Biochemist: Which surface of the target, fucolectin-4-like from Cyprinoidei, does this nanobody cover? The target sequence may be just one domain of the protein.

Target: MLGSCTHTAGDNPWWRLALKEVHKVIRVSITNRGDCCAERIIGAQIRIGNSLANNGNSNELTAIFDFIQSGETKTFDFKPVKGRFVNIFLPGQGKYLTLCEVNVFAVKETPECSCVSN

Starting nanobody: EVQLVESGGGLVQPGGSLRLSCAASGVNIKNSITGWFRQAPGKGREFVATHINLGHFTRTNYADSVKGRFTISRDNAGNSVYLQMNSLRAEDTAVYYCLFMDYRDTDPIDSYQYWGQGTQVTVSS

The predicted pose of the binder on its target:
């Protein structure tokens, strides 16, 4: 894996995507680092909502990471969650949060639409 | 003081079974992530299994190499995690480590990750 990665070290590291407006978030995919330390991502959380309380880490918990093989991508599918902020949050002291690619899949809120196009 | 003590390792013939135990003290495994990793001589630490039980999220995951042969389980009352290993093969020879992550949904800064000291499993004729 040679794509760019973000690395955040310290206590309770986190990453956030701020959407321009509220969306229904339906899927998030994450690519784990390919060089070492693949286990470090275990226990990270996906939090989605509209609040910046606790840096956005107190929004609805939508997924929790288990093990992702080195360099592999894990896709989390869940029931739609409305939000502007999508956080990936790894609680704990002395942690390392490494994200090599994050893709967020969301749809605009359209009350008249009865179907979802991908 | 947190301690994780693995036991149940030993020497077993191919095709045999072992049950590993990880007794936790100083923490409560009820709302936690638990798991097993292993390390063979000269290799890095390899994922074996995880069990997530955090409120609304319950999920068990296994490495492809052990699916159908190994089963992770818990005894919340006894504060212990188990790994039942069946149909053992020579390639399962390793030191097995339990993983415990204390997780608190409402106070994330107190979450910690702990490893046991390991227990040796040897699969040999």
């Amino acid at each position: 894996m040679l794509g760019s990665c973000t690395h955040t070290a310290g206590d309770n590291p986190w990453w956030r995507l701020a959407l321009k407006e509220v969306h229904k978030v339906i899927r998030v995919s994450i690519t784990n680092r390919g060089d070492c330390c693949a286990e470090r991502i275990i226990g990270a959380q996906i939090r989605i909502g509209n609040s910046l309380a606790n840096n956005g880490n107190s929004n609805e918990l939508t997924a929790i990471f288990d093990f992702i093989q080195s360099g592999e991508t894990k896709t989390f599918d869940f029931k739609p969650v409305k939000g502007r902020f999508v956080n990936i949050f790894l609680p704990g002291q002395g942690k390392y949060l490494t994200l090599c690619e994050v893709n967020v899949f969301a749809v605009k809120e359209t009350p008249e639409c009865s179907c979802v196009s991908n | 003081e947190v301690q994780l003590v693995e036991s149940g390792g030993g020497l077993v013939q191919p095709g045999g079974s072992l049950r590993l135990s990880c007794a936790a003290s100083g923490v409560n495994i009820k709302n936690s992530i638990t798991g097993w990793f292993r390390q063979a001589p000269g290799k890095g630490r390899e994922f074996v299994a995880t069990h997530i039980n955090l409120g609304h999220f319950t999920r068990t995951n296994y490495a492809d190499s052990v699916k159908g042969r190994f089963t992770i389980s818990r005894d919340n009352a006894g504060n212990s995690v188990y790994l039942q290993m069946n149909s053992l093969r020579a390639e399962d020879t390793a030191v097995y480590y339990c993983l415990f992550m204390d997780y608190r949904d409402t106070d994330p800064i107190d979450s910690y990750q702990y490893w046991g000291q390991g227990t040796q499993v040897t699969v040999s004729s």

Structural biologist: It covers a patch made mostly of strands and loops, where the target's hydrophobic Ile42, Ile64, Phe67 and Phe89 lie among polar residues such as Gln45, Arg47, Asp66 and Lys95. All structures and outcomes here are computed rather than measured. Numbering runs sequentially along each chain, without an antibody scheme.

Biochemist: What happens with Ile109 to Thr in the binder's CDR3?

Structural biologist: The candidate ranks better and becomes the current lead. Isoleucine only grazes the target's Asn12 and Gln93, and threonine keeps just the light touch on Asn12. A smaller, polar side chain may suit this polar edge, though such faint contacts explain little.

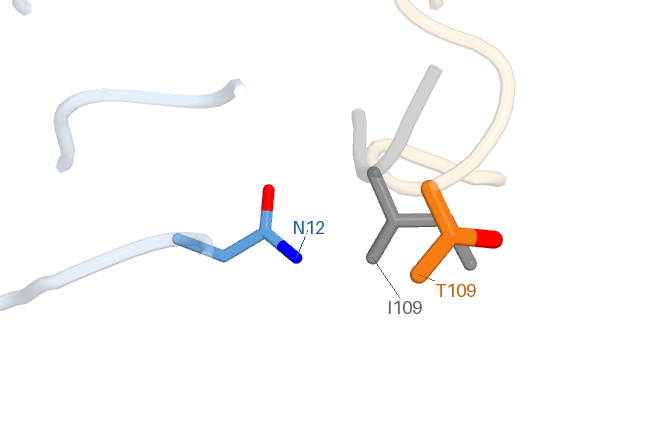
Ile109 to Thr beside target Asn12, with the old side chain gray, the new one orange and target residues blue. In every panel, a dashed line is a polar contact in that particular model; the description keeps to bonds found in a majority of the models.

Biochemist: And Arg59 to Phe, in CDR2?

Structural biologist: Predicted affinity decreases sharply, so Arg59 stays. The arginine forms a hydrogen bond to the backbone of target Ile64 and a salt bridge with target Asp66. A phenyl ring can make neither, which is a plausible cause, but the candidate cannot be placed reliably on the target.

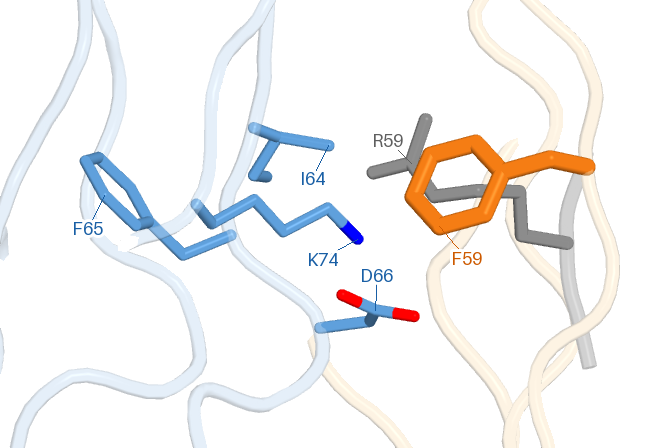
Arg59 to Phe, with target Ile64, Phe65, Asp66 and Lys74.

Biochemist: What about Tyr103 to Phe together with Ser111 to Ala, both in CDR3?

Structural biologist: That pair ranks far better, and both mutations are carried forward. Without its hydroxyl, residue 103 gives up its hydrogen bond to target Gln45, along with the packing there, but still rests against target Pro91. Ala111 settles onto Pro91 too, where serine only skimmed it and target Gly92. Elsewhere, binder Thr109 gains packing with target Phe89, while binder Asp64 loses a hydrogen bond to target Gln69 and binder Asp105 its salt bridge with target Arg47. A more nonpolar surround for the proline may outweigh those losses, though this comparison cannot divide the credit.

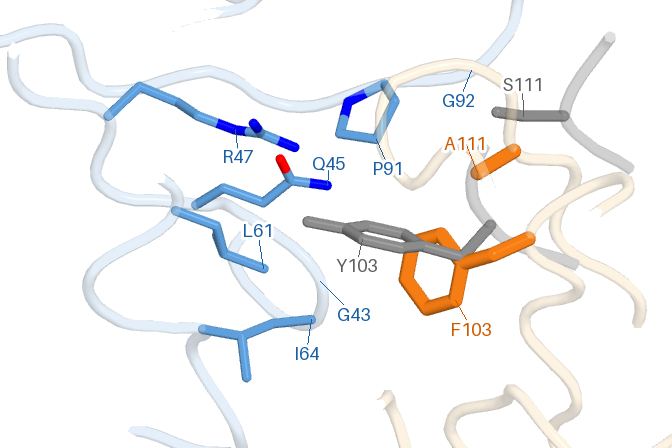
Tyr103 to Phe and Ser111 to Ala, with target residues including Gln45, Arg47, Pro91 and Gly92.

Biochemist: How does Leu99 to Pro, at the base of CDR3, fare?

Structural biologist: It ranks far worse, and the current lead keeps its leucine. Leu99 makes only marginal contact with target Ile42, and the proline candidate has no dependable pose. Proline lacks a backbone NH and restricts the chain, so the trouble may lie in the loop's shape.

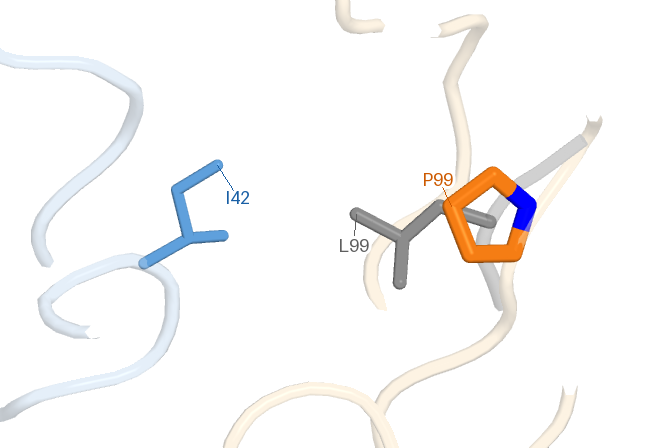
Leu99 to Pro near target Ile42, with the candidate laid onto the earlier design's pose.

Biochemist: Suppose Leu54 to Asp in CDR2 is combined with Leu99 to Asp.

Structural biologist: Predicted affinity decreases, and neither is kept. Leu54 lies against target Ile64, which Asp54 hardly reaches, and Asp99 loses the light touch on target Ile42. The pose also shifts. Binder Phe37 leaves target Glu39 and Ile42, binder Phe47 trades target Phe67 for Glu39, and binder Ile33 and Met101 pick up target Gly43 and Pro91, respectively. Carboxylates are probably poor partners for those isoleucines, but either mutation could be responsible.

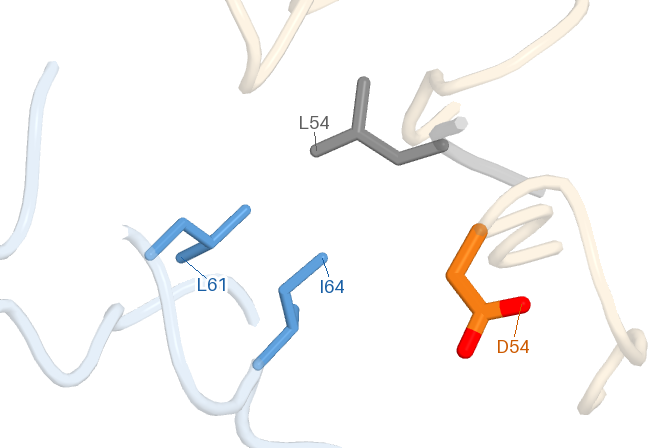
Leu54 to Asp, with target Leu61 and Ile64.

Biochemist: What does Gln113 to Phe do in CDR3?

Structural biologist: This one ranks worse and is set aside. Glutamine hydrogen-bonds to target Lys95, whereas the ring merely leans on it. Binder Met101 gains packing with target Pro91, but that apparently does not make up for taking a polar partner from the lysine.

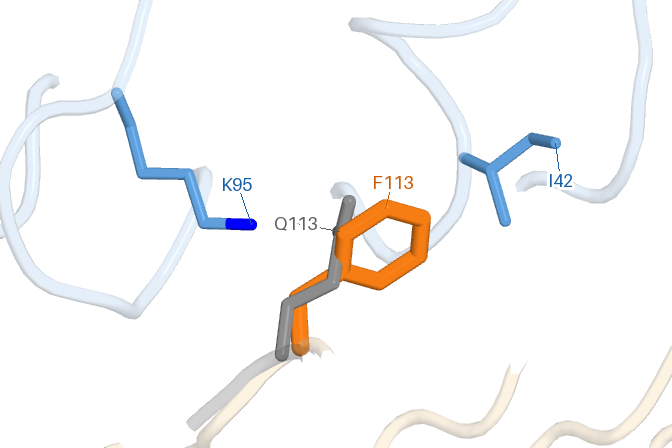
Gln113 to Phe, with target Ile42 and Lys95.

Biochemist: And Thr50 to Lys with Phe57 to Leu, both in CDR2?

Structural biologist: There is a large decrease in predicted affinity, so the current lead stands. Thr50 sits just within reach of target Ile42 and Asp66, while Phe57 lies along the target strand from Leu61 to Ile64. How the candidate would sit is uncertain. Lysine may be too long for its site, or leucine may cover the strand less well.

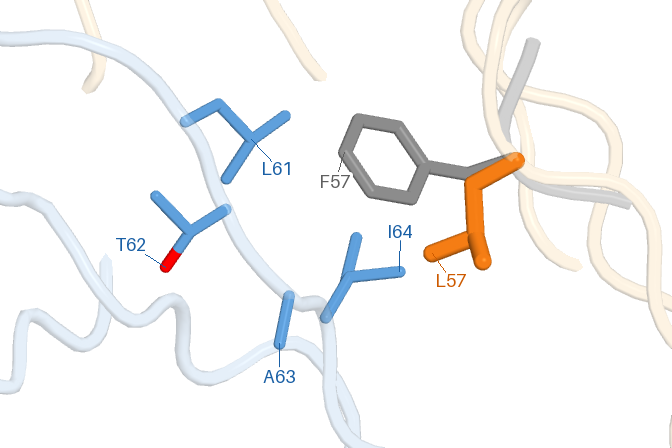
Phe57 to Leu beside target Leu61 through Ile64, with the candidate laid onto the earlier design's pose.

Biochemist: In CDR1, what comes of Ile33 to Trp?

Structural biologist: It ranks far worse and is dropped. Ile33 nestles against the target's Ile42 and Ile64, a natural match of aliphatic side chains. The much larger indole may not fit as well, though there is no trustworthy pose to confirm that.

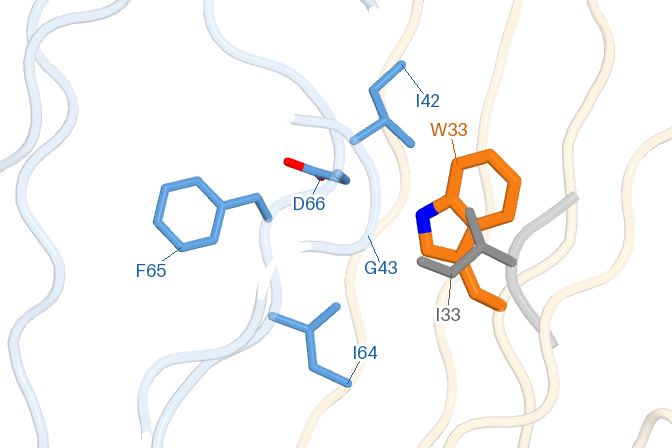
Ile33 to Trp, with target Ile42, Gly43, Ile64, Phe65 and Asp66.

Biochemist: And Ile33 to Thr?

Structural biologist: That also ranks far worse, so isoleucine remains. Again the binding geometry is unresolved. Threonine is branched like isoleucine but shorter and polar, so it would probably cover target Ile42 and Ile64 less well. Together, the two candidates suggest that both size and hydrophobicity matter here.

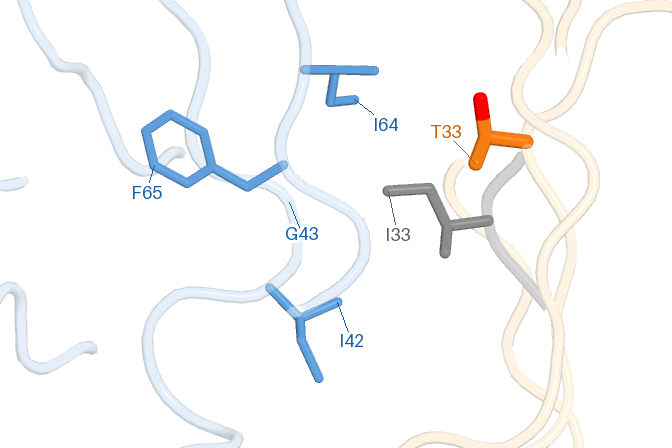
Ile33 to Thr, with target Ile42, Gly43, Ile64 and Phe65.

Biochemist: What about Leu54 to Val plus His56 to Arg, in CDR2?

Structural biologist: Predicted affinity increases, and both join the current lead. Valine preserves leucine's hydrophobic contact with target Ile64. His56 has no consistent partner, whereas the longer arginine brushes target Glu60, Leu61 and Thr62. Positive charge near the glutamate might help, but neither mutation is tested alone.

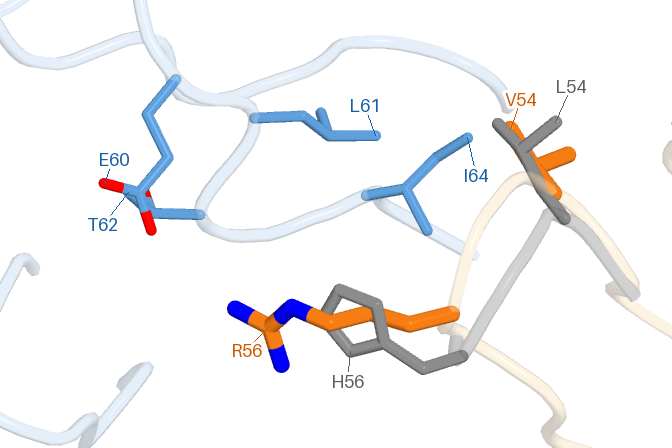
Leu54 to Val and His56 to Arg, with target Glu60, Leu61, Thr62 and Ile64.

Biochemist: In the same loop, how does Thr50 to Trp with Arg56 to Ser compare?

Structural biologist: The candidate ranks far worse, and neither mutation is retained. Thr50 lightly touches target Ile42 and Asp66, and Arg56 the stretch from target Glu60 to Thr62, but their replacements cannot be located with confidence. Serine lacks arginine's reach and charge. Crowding at position 50 would fit both this result and the lysine one, although each involves a second mutation.

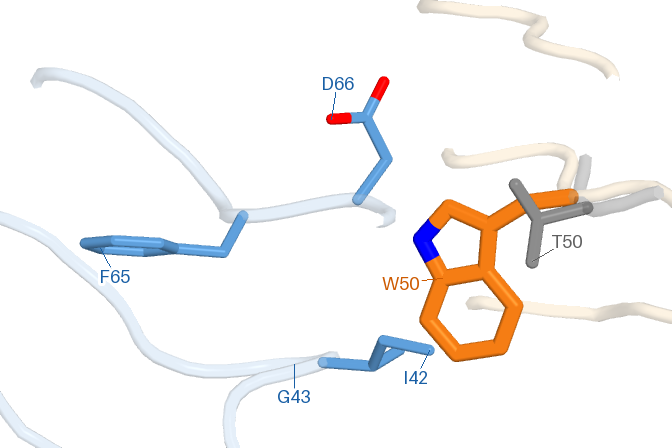
Thr50 to Trp, with target Ile42, Gly43, Phe65 and Asp66.

Biochemist: What does Ile33 to Trp do on the current lead?

Structural biologist: Predicted affinity again decreases steeply, and Ile33 stays. This time there is a pose to inspect. Tryptophan keeps the contact with target Ile42, exchanges target Ile64 for Asp66, and hydrogen-bonds to the backbone of target Phe65. Binder Thr50 gains packing and binder Asn61 a hydrogen bond with Asp66, while binder Phe37 loses target Glu39. The new contacts don't explain so poor a result, though losing the fit against Ile64 may contribute.

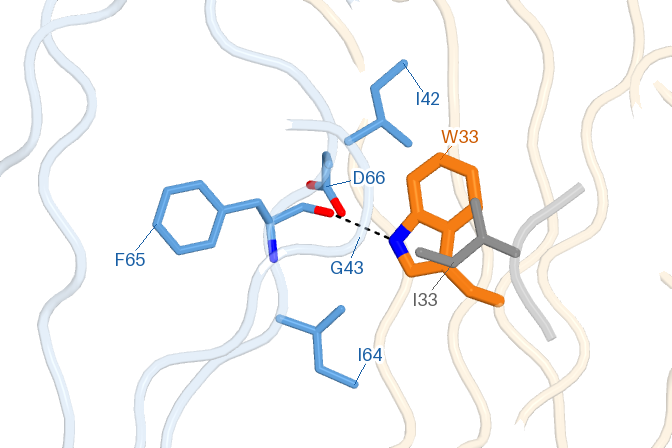
Ile33 to Trp, shown with target Ile42, Gly43 and Ile64 through Asp66.

Biochemist: And Ala111 to Ser, restoring the original CDR3 residue?

Structural biologist: It ranks worse, so alanine is kept. Both side chains sit against target Pro91, but with serine, binder Phe103 gains packing with target Gln45 and binder Ile33 loses target Ile64. This isolates a benefit of alanine in the current lead, perhaps because a methyl group suits the proline ring better than a hydroxyl does.

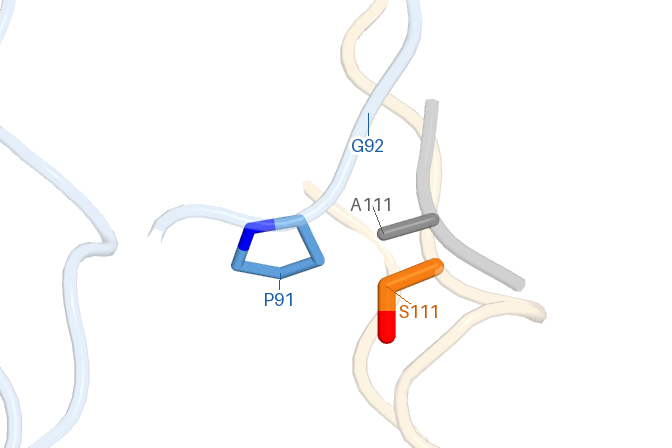
Ala111 to Ser, with target Pro91 and Gly92.

Biochemist: How about Gln113 to Trp?

Structural biologist: Predicted affinity decreases, leaving Gln113 in place. Tryptophan lies against target Ile42 and Lys95 and donates a hydrogen bond to the backbone of target Pro91. However, the hydrogen bond to Lys95 disappears, and binder Ile33 comes away from target Ile64. Both aromatic replacements lose the bond to the lysine, suggesting that it is worth more than extra packing.

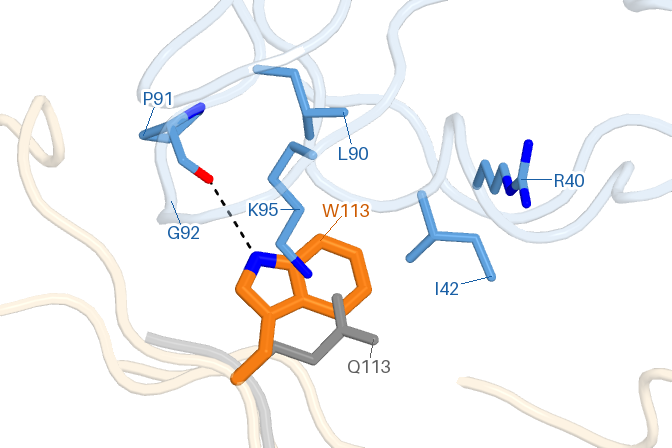
Gln113 to Trp, with target residues including Ile42, Pro91 and Lys95.

Biochemist: What happens with Pro108 to Tyr, also in CDR3?

Structural biologist: It ranks better and becomes the current lead. Proline's packing against target Phe89 gives way to a hydrogen bond from the backbone of Tyr108 to target Gln45. The backbone of binder Asp107 now bonds to target Arg47, and binder Leu99 takes over from Met101 in packing against target Ile42. Since the new bonds use the binder's main chain, the gain may owe more to removing proline's constraint than to adding the aromatic ring.

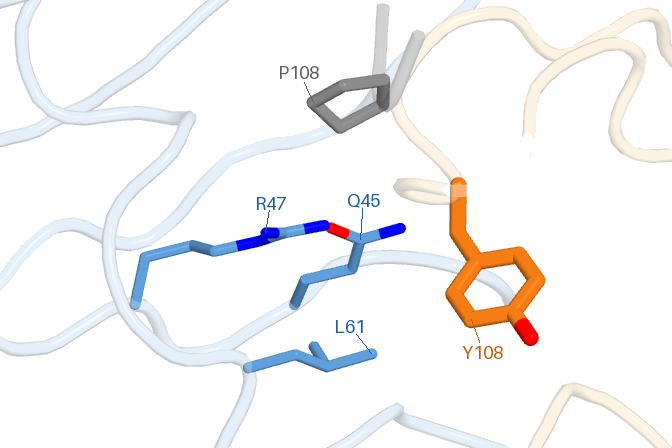
Pro108 to Tyr, with target Gln45, Arg47 and Leu61 and the old binder laid onto the new pose.

Biochemist: And Arg59 to Glu in CDR2, along with Leu99 to Ile in CDR3?

Structural biologist: The pair ranks worse and is not adopted. Ile99 meets target Ile42 as leucine does. Glu59, though, loses arginine's bonds to the target's Ile64 backbone and Asp66, and only grazes Ile64 and target Lys74. Binder Thr50 gains packing and a hydrogen bond with Asp66. Reversing the charge near that aspartate seems the likelier cause, but the mutations are not separated.

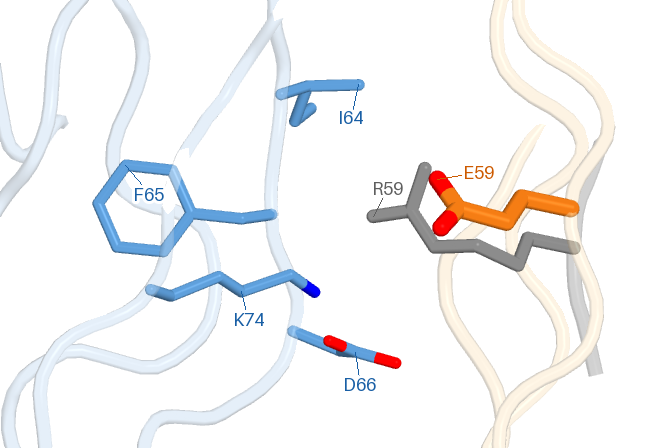
Arg59 to Glu, with target Ile64, Phe65, Asp66 and Lys74.

Biochemist: What about Asp110 to Arg in CDR3?

Structural biologist: Predicted affinity is essentially unchanged, and the current lead keeps Asp110. Aspartate has no lasting contact with the target, and arginine scarcely reaches target Pro91, which may be why either charge is tolerated.

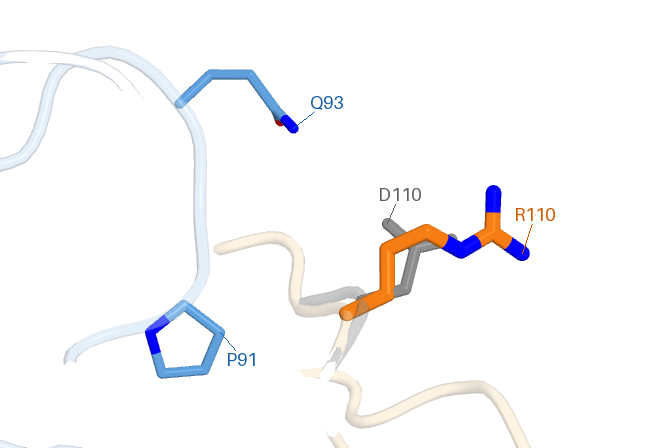
Asp110 to Arg, with target Pro91 and Gln93.

Biochemist: Which design comes out best overall?

Structural biologist: The one carrying Leu54 to Val, His56 to Arg, Tyr103 to Phe, Pro108 to Tyr, Ile109 to Thr and Ser111 to Ala. It ranks far better than the start, and its interface is predicted with confidence.

Its sequence is: EVQLVESGGGLVQPGGSLRLSCAASGVNIKNSITGWFRQAPGKGREFVATHINVGRFTRTNYADSVKGRFTISRDNAGNSVYLQMNSLRAEDTAVYYCLFMDFRDTDYTDAYQYWGQGTQVTVSS

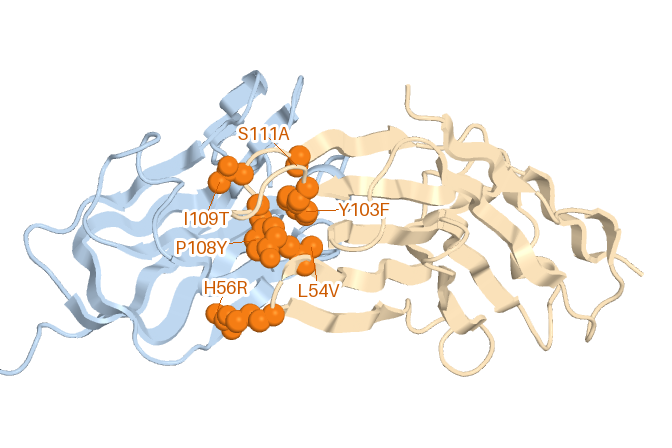
The whole final complex, with the target pale blue, the binder pale orange and side chains that differ from the start as orange spheres.

Biochemist: So what does this target want from a binder?

Structural biologist: The predictions favor hydrophobic cover for target Ile64, supplied by binder Ile33, Ile52, Val54 and Phe57. Binder Leu99 and framework Phe37 cover target Ile42, and Phe37 joins framework Phe47 against target Phe67. Around these, they favor specific polar partners: binder Arg59 for target Asp66 and the Ile64 backbone, and binder Gln113 for target Lys95. In the final model, binder Arg56 also hydrogen-bonds to the backbone of target Leu61.

In CDR3, they favor a small nonpolar residue at 111 against target Pro91, threonine at 109 beside target Phe89, and a backbone at 107 and 108 able to bond to target Arg47 and Gln45. They disfavor bulky or small polar replacements for binder Ile33, proline at 99, and aromatic rings in place of the polar groups at 59 and 113. Large residues at 50 and acidic ones at 54, 59 or 99 also look unfavorable, though that evidence comes only from paired mutations.